Tuning a nanobody against a DUF192 domain-containing protein

The surface this nanobody covers is a short strand of the target, the loops around it and a bit of helix nearby. It offers small and branched hydrophobic side chains, a histidine, and backbone groups available for hydrogen bonding. The target is a DUF192 domain-containing protein from Gammaproteobacteria, and the sequence here may be just one domain of it.

Target sequence: MIIYRNLTGLLLLLITSSAVLAMDQAQVTVGSATFRVEVAQTPHERAQGLMFRRELPPDQGMLFIQSPSRAVFWMKNTYIPLDLLYFDADGRLAQIVAEVPPCTVPDCPSYSSHTTTIRYVLELNAGAAAQHHIEIGDRLRLEP

Starting nanobody (VHH): EVQLVESGGGLVQAGGSLRLSCVASGIAKLSPNMAWYRQPPGNERDWVATIYRDNTAYADSVKGRFTVSRDNAKNTLYLQMNSLEPEDTATYYCWDTNKQIWGQGTLVTVSS

This is the structural model for those sequences.
Amino acid sequence: MIIYRNLTGLLLLLITSSAVLAMDQAQVTVGSATFRVEVAQTPHERAQGLMFRRELPPDQGMLFIQSPSRAVFWMKNTYIPLDLLYFDADGRLAQIVAEVPPCTVPDCPSYSSHTTTIRYVLELNAGAAAQHHIEIGDRLRLEP
Amino acid sequence: EVQLVESGGGLVQAGGSLRLSCVASGIAKLSPNMAWYRQPPGNERDWVATIYRDNTAYADSVKGRFTVSRDNAKNTLYLQMNSLEPEDTATYYCWDTNKQIWGQGTLVTVSS
Repeated sequence: MIIYRNLTGLLLLLITSSAVLAMDQAQVTVGSATFRVEVAQTPHERAQGLMFRRELPPDQGMLFIQSPSRAVFWMKNTYIPLDLLYFDADGRLAQIVAEVPPCTVPDCPSYSSHTTTIRYVLELNAGAAAQHHIEIGDRLRLEP
Repeated sequence: EVQLVESGGGLVQAGGSLRLSCVASGIAKLSPNMAWYRQPPGNERDWVATIYRDNTAYADSVKGRFTVSRDNAKNTLYLQMNSLEPEDTATYYCWDTNKQIWGQGTLVTVSS
């Protein structure tokens, strides 16, 4: 048994690329504050969010990207308290929902945006918006 | 068991001013995220203003005329309403965003 050994080996190595499921990473700046974020873009990534995380480092967060619409976010299966920052399609901070508590019960409330043009949602540790003096009107800058 | 109680509503002539207040009953504290909504007669409840610390946001229809504020020492949320118009006639509700609780409402009537 001879023959196509290297082609078969190469194909087998390519099949092991399960790491494709890792979320993209980026850097975001809000006002003068910079955070390293995981980026949730697909419906599955957005639905997963920060669920089951035991900690989030102070300089990190998660950025959710959606078609401009009403943001409807909840804390189901989220073990840590968060600040939710809602940015409009122009990247301006339109709403802060700060210090949102964890929720591990079957029925968790949703925290909806006041407006229907939210394109970005940034999740940070609870208190981060206050600590970094993040204010309504601050601009989101995204750097891949 | 926690109730939000609004006060300060009433009858006022167009161009006038009112200040609404909202307090929590018992030992409850107002949450970091508070808002005002209003329900005009025969209409749905509309967002008016939101506050978190010094951060505020307003519906376009009230910008420059209404000011939301809070006094944490008094555990009280305020809505200062200036240059009132007949279209501002509504029942005004305090909303605690973190607790997901509505207040009882206070009626504001603006006559022409």

Everything said here about structures and binding comes from computation, and none of it has been measured. Numbering is sequential along each chain, with no antibody scheme applied.

In the starting model, the binder's CDR1 residue Asn33 rests against target Val97 and hydrogen bonds to the backbone of target Ala98, as does Asn98 in the binder's CDR3. From CDR2, Tyr52 lies over target Ile96 and Ala98, Arg53 meets target Ala130 in the helix, and Asn55 sits at target Glu135 and Ile136. The binder's Trp47 and Thr50 contact target His114, and its Gln100 reaches target Pro109. Each round makes one mutation in the baseline, meaning the best design so far.

In round 1, R53Y is likely a major setback. The binder's Arg53 leans against target Ala130, and with tyrosine there the complex has no reliable predicted pose. One reading is that a long, flexible, charged side chain can follow the helix while keeping its tip in water, which a rigid ring cannot easily do. Arg53 stays.

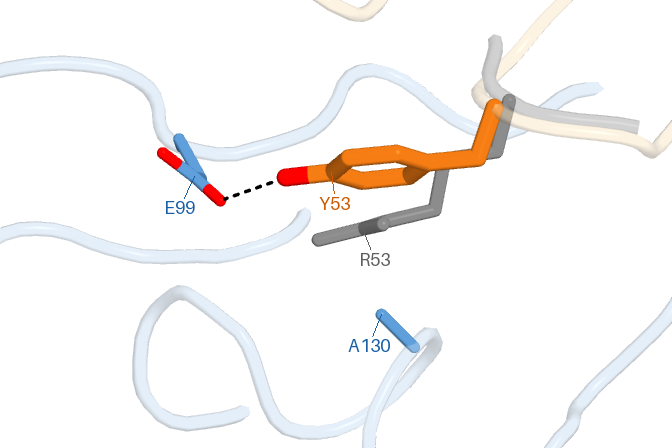
R53Y near target Glu99 and Ala130, with the old side chain in gray, the new one in orange and target residues in blue, as in all the close-ups. Dashes in these pictures mark polar contacts in a single prediction; the text follows the consensus of the predictions, so the two can differ.

In round 2, predicted binding improves after N55S. Serine at this CDR2 position does what asparagine did, nestling against target Glu135 and Ile136 and hydrogen bonding to the Ile136 backbone. The new contact is elsewhere, between the binder's framework Tyr37 and target His114. Perhaps the shorter polar side chain lets the whole nanobody settle a little differently. N55S goes into the baseline.

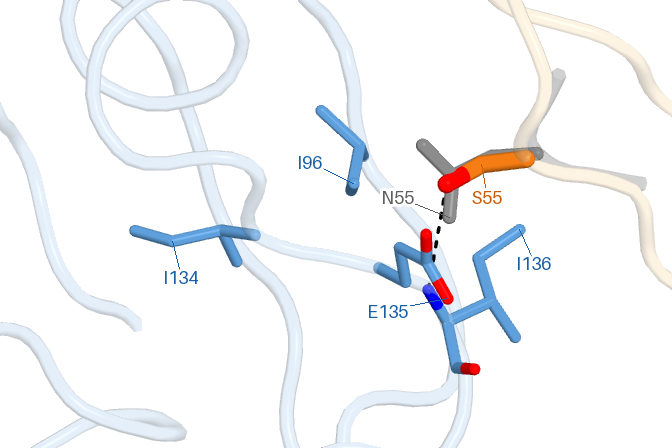
N55S with target Ile96, Ile134, Glu135 and Ile136.

Round 3 tries P32L, which the prediction classes as affinity-neutral. The binder's Pro32, in CDR1, has no consistent contact with the target, and leucine only grazes target Glu99. A hydrophobic side chain probably has little to gain from brushing an acidic one, and the baseline keeps proline.

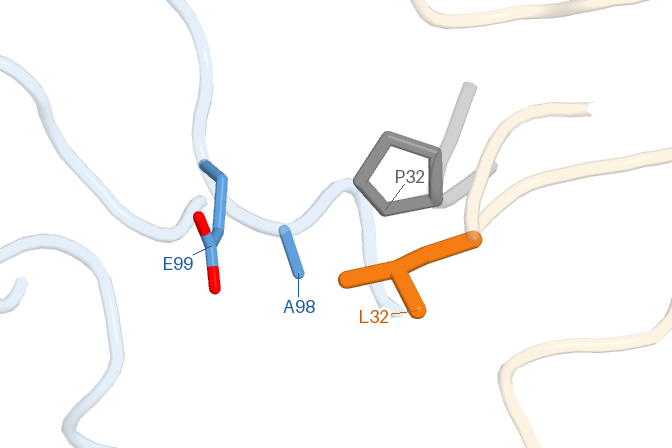
P32L beside target Ala98 and Glu99.

Upon K29F in round 4, the complex is predicted to form about as readily as before. Neither lysine nor phenylalanine at this CDR1 position makes lasting contact with the target. Trading a charge for an aromatic ring is a big chemical change, but it apparently happens too far from the interface to matter. Lys29 is retained.

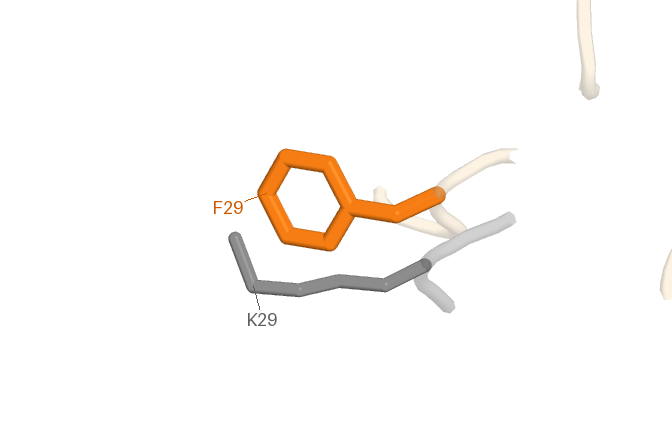
K29F, with no target residue close enough to be drawn.

With Y52R in round 5, the binder is expected to bind far less tightly. Its Tyr52 covers target Ile96 and Ala98, whereas the arginine variant cannot be placed on the target with confidence. Those hydrophobic side chains suit a flat ring, and arginine presumably covers them poorly while bringing a charge that is costly to bury. The baseline is unchanged.

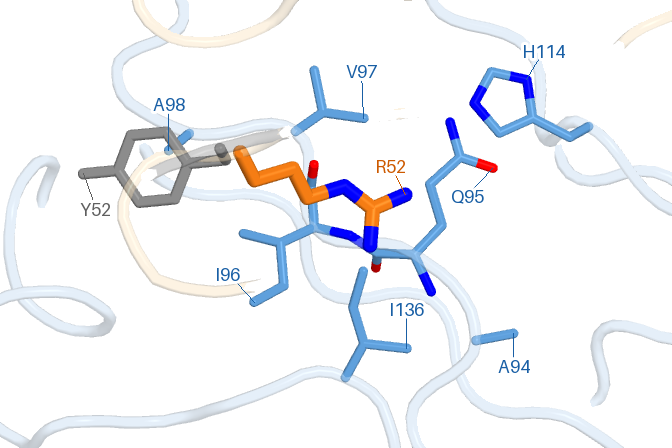
Y52R laid onto the earlier design's pose, with target Ala94 through Ala98, His114 and Ile136.

S55P, in round 6, is likely a setback. Proline still touches target Glu135 and Ile136, but the hydrogen bond that the binder's Ser55 makes to the Ile136 backbone is gone. That makes chemical sense, since proline has neither a hydroxyl nor a backbone NH to donate. Elsewhere, binder Tyr37 loses target His114 while binder Thr97 picks up target Tyr111, so the lost bond may be only part of the cost. Serine stays.

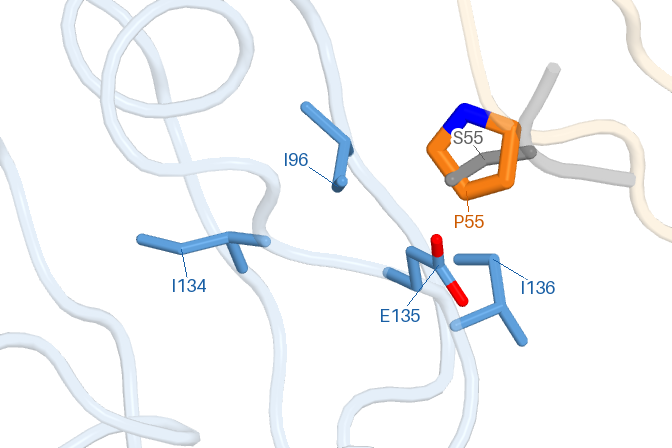
S55P with target Ile96, Ile134, Glu135 and Ile136.

Predicted binding deteriorates sharply after Y52D in round 7. The binder gives up the ring lying over target Ile96 and Ala98, and no dependable pose remains. Aspartate is short and strongly hydrated, a poor partner for a hydrophobic patch. Since both a positive and a negative replacement fare badly, the likely common cause is swapping a broad, uncharged surface for a charge. Tyr52 is kept.

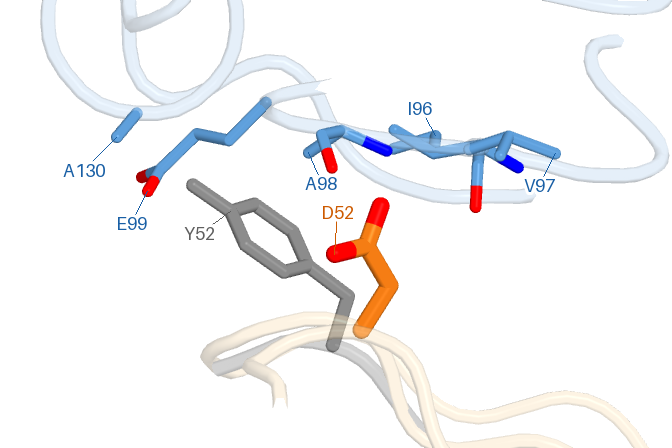
Y52D laid onto the earlier design's pose, with target Ile96 through Glu99 and Ala130.

Round 8 brings N33S, predicted to be strongly affinity-enhancing. The binder's Asn33 touches target Val97 and hydrogen bonds to the Ala98 backbone. Serine gives up those contacts and bonds to the backbone of target Ile96, within the strand, while binder Tyr52 extends its reach to target Ile136. My inference is that the smaller side chain lets the binder sit closer to the strand and helps the tyrosine seat. A shorter side chain can be worth having for what it allows its neighbors to do. N33S joins N55S in the baseline.

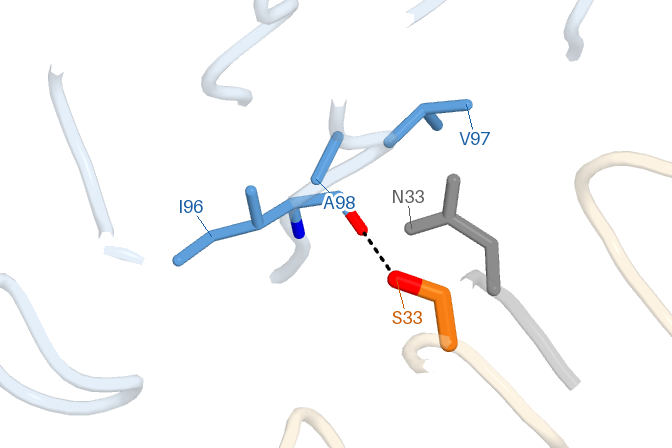
N33S alongside target Ile96, Val97 and Ala98.

Upon A57N in round 9, the modelled complex forms just about as readily. The binder's Ala57, in CDR2, only skims target Ala94 and Ile136. Asparagine hydrogen bonds to the Ala94 backbone and makes fuller contact with Ile136, which looks like progress, so the contacts don't explain the flat result. A new hydrogen bond may merely repay the cost of taking the amide out of water. The baseline keeps alanine.

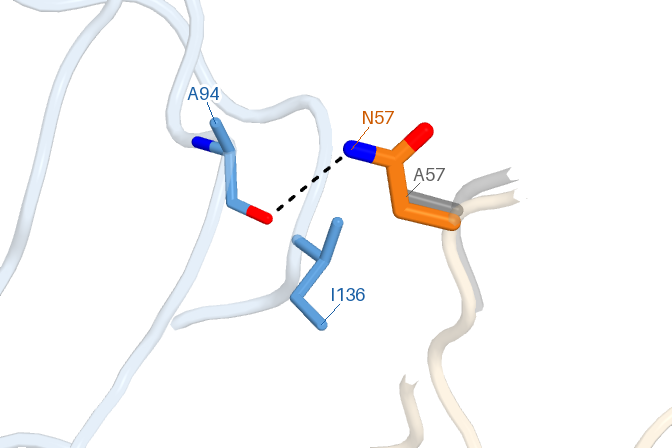
A57N with target Ala94 and Ile136.

With S55G in round 10, the binder is expected to bind much less tightly. Its Ser55 fits against target Glu135 and Ile136 and bonds to the latter's backbone, while the glycine variant has no convincing pose. Glycine removes the side chain and makes the loop more flexible, and either effect could undermine this contact. The mutation is dropped.

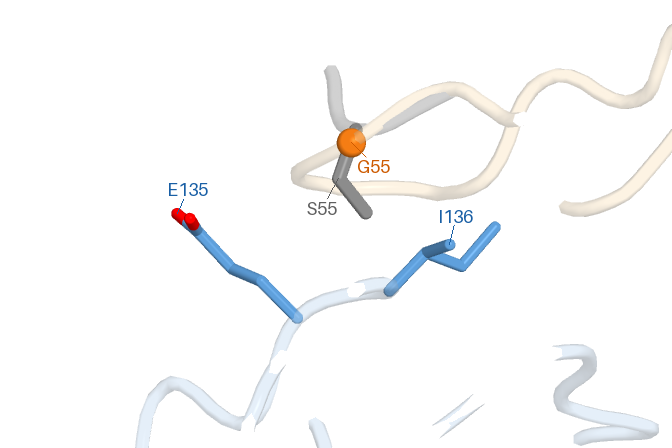
S55G laid onto the earlier design's pose, next to target Glu135 and Ile136.

In round 11, S55H is likely a large step backward. Serine's contacts with target Glu135 and Ile136 give way to a complex that cannot be modelled confidently. Histidine can donate a hydrogen bond, so that ability alone seems insufficient. Its ring is probably too bulky for a spot so close to the target's backbone. Ser55 remains.

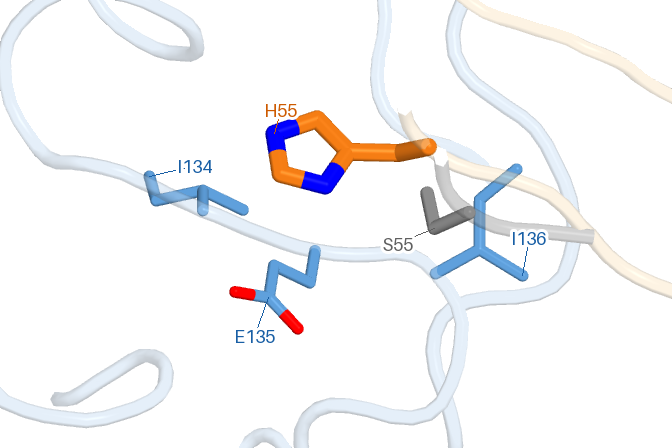
S55H with target Ile134, Glu135 and Ile136.

In round 12, predicted binding falls steeply after S55K. You might expect a lysine on the binder to pair with target Glu135, but the variant yields no trustworthy pose, and so no evidence of a salt bridge. A long, charged side chain seems unable to reproduce serine's close fit at Ile136. The baseline stays as it is.

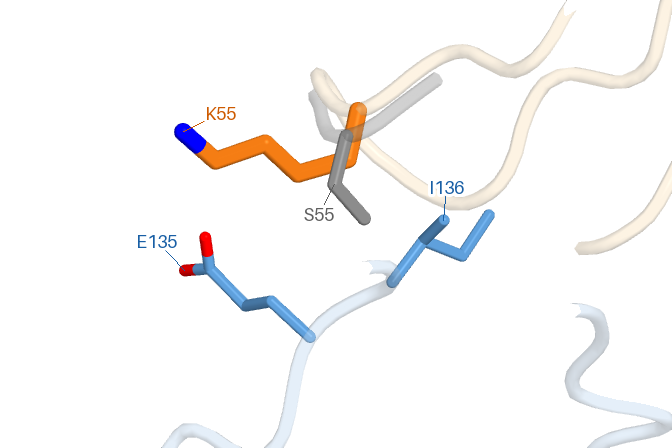
S55K beside target Glu135 and Ile136.

Round 13 tests R53W, which comes out as affinity-reducing in the prediction. The binder's Arg53 touches target Ala130, whereas tryptophan finds no stable contact despite its size. This agrees with the idea that a rigid aromatic suits the position less well than arginine. The contacts don't say why the penalty is milder than for tyrosine, which was tried on an earlier baseline. Arginine is retained.

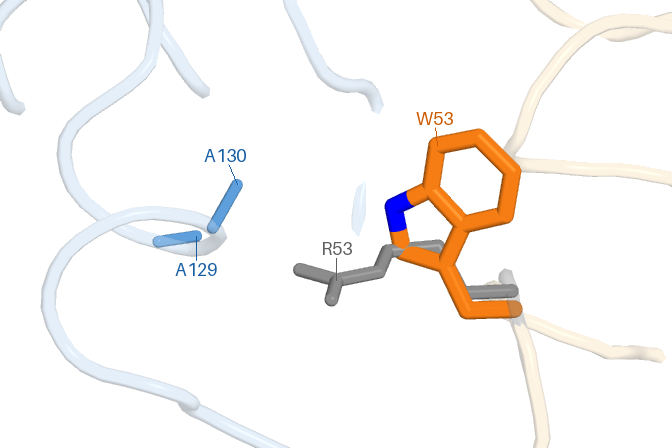
R53W near target Ala129 and Ala130.

Upon S33I in round 14, the complex is predicted to form far less readily. The binder's Ser33 hydrogen bonds to the backbone of target Ile96, and with isoleucine the pose becomes uncertain. Although the strand carries hydrophobic side chains, this position appears to need a polar partner for its backbone. Isoleucine adds branched bulk and has no polar group, which fits the order of serine first, asparagine next and isoleucine last. Ser33 stays.

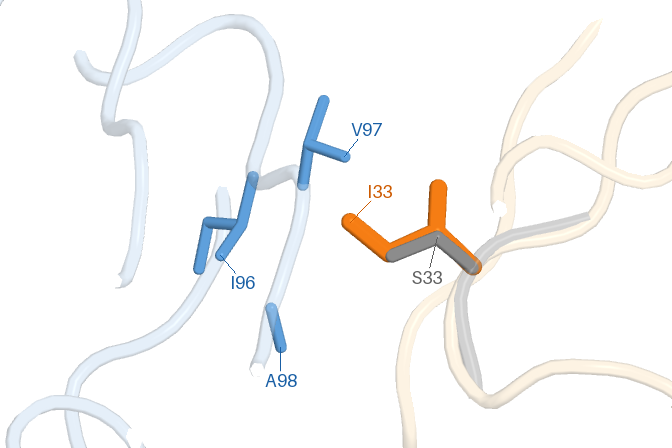
S33I laid onto the earlier design's pose, with target Ile96, Val97 and Ala98.

With S55A in round 15, much weaker binding is expected. Alanine is serine minus the hydroxyl, yet that is enough to go from a defined contact at target Glu135 and Ile136 to no reliable pose. Smallness alone therefore seems inadequate: the favored residues at binder position 55, serine and then asparagine, are both compact and polar. Why proline holds a pose when alanine does not is unclear, though their baselines differ. Serine is kept.

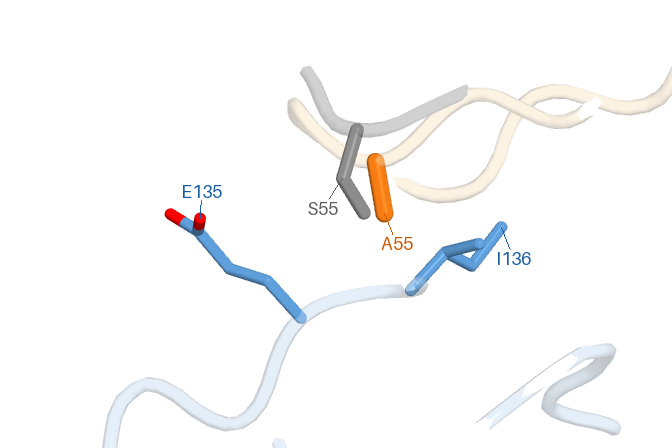
S55A laid onto the earlier design's pose, beside target Glu135 and Ile136.

T56S, in round 16, is likely a wash. Threonine and serine at this CDR2 position both make only glancing contact with target Ile136, so the methyl group that distinguishes them seems to matter little. Binder Tyr52 gains a contact with target Ala129, without a clear predicted benefit. Thr56 stays in the baseline.

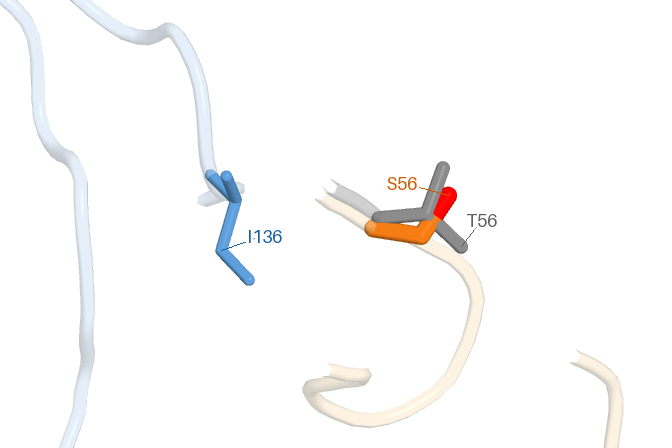
T56S next to target Ile136.

In round 17, predicted binding improves after N98T. Threonine in the binder's CDR3 keeps the hydrogen bond that asparagine made to the backbone of target Ala98. The gains are elsewhere: binder Ser33 now also bonds to that backbone, and binder Tyr52 reaches target Ala129. The Ala129 contact also appears with T56S, so it is unlikely to explain the gain alone. More plausibly, the shorter threonine leaves room for Ser33 to share the Ala98 backbone. N98T is carried forward.

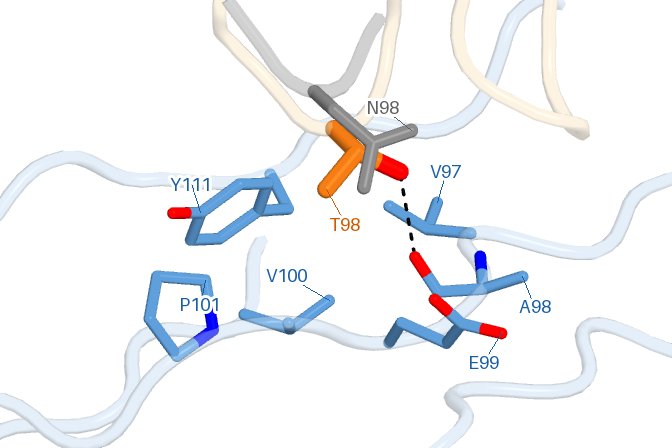
N98T with target Val97 through Pro101 and Tyr111.

The best design overall combines N33S, N55S and N98T. It is predicted to bind far better than the starting nanobody, and its interface is modelled with confidence.

Final sequence: EVQLVESGGGLVQAGGSLRLSCVASGIAKLSPSMAWYRQPPGNERDWVATIYRDSTAYADSVKGRFTVSRDNAKNTLYLQMNSLEPEDTATYYCWDTTKQIWGQGTLVTVSS

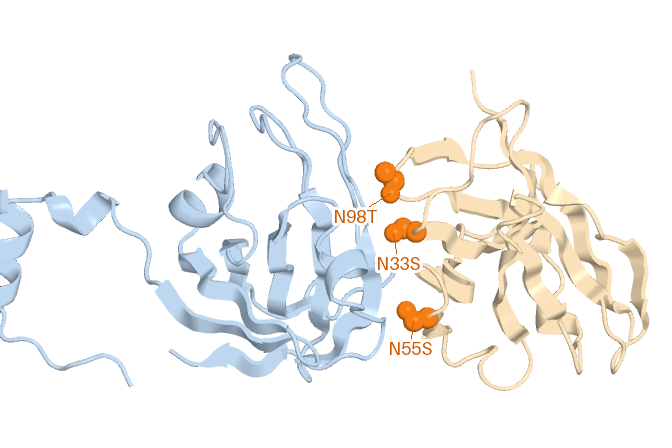
The whole final complex, with the target in pale blue, the binder in pale orange and the side chains that differ from the start as orange spheres.

For this target, the predictions favor compact polar side chains where the binder meets target backbone. That means serine at binder position 33 for target Ile96 and Ala98, serine at 55 for target Ile136, and threonine at 98 for target Ala98. They also favor keeping binder Tyr52, which in the final model spans target Ile96, Ala98, Ala129 and Ile136 and hydrogen bonds to the Ala130 backbone, with the flexible Arg53 beside it against Ala130.

The binder's Tyr37, Trp47 and Thr50 surround target His114, its Thr97 meets target Val97, and its Gln100 meets target Tyr111. None of these was mutated, so their preferences are untested. The mutations tried at binder positions 29, 32, 56 and 57 make little predicted difference. What the predictions advise against is a charge at 52, an aromatic ring at 53, hydrophobic bulk at 33, and anything at 55 that is large or lacks a polar side chain.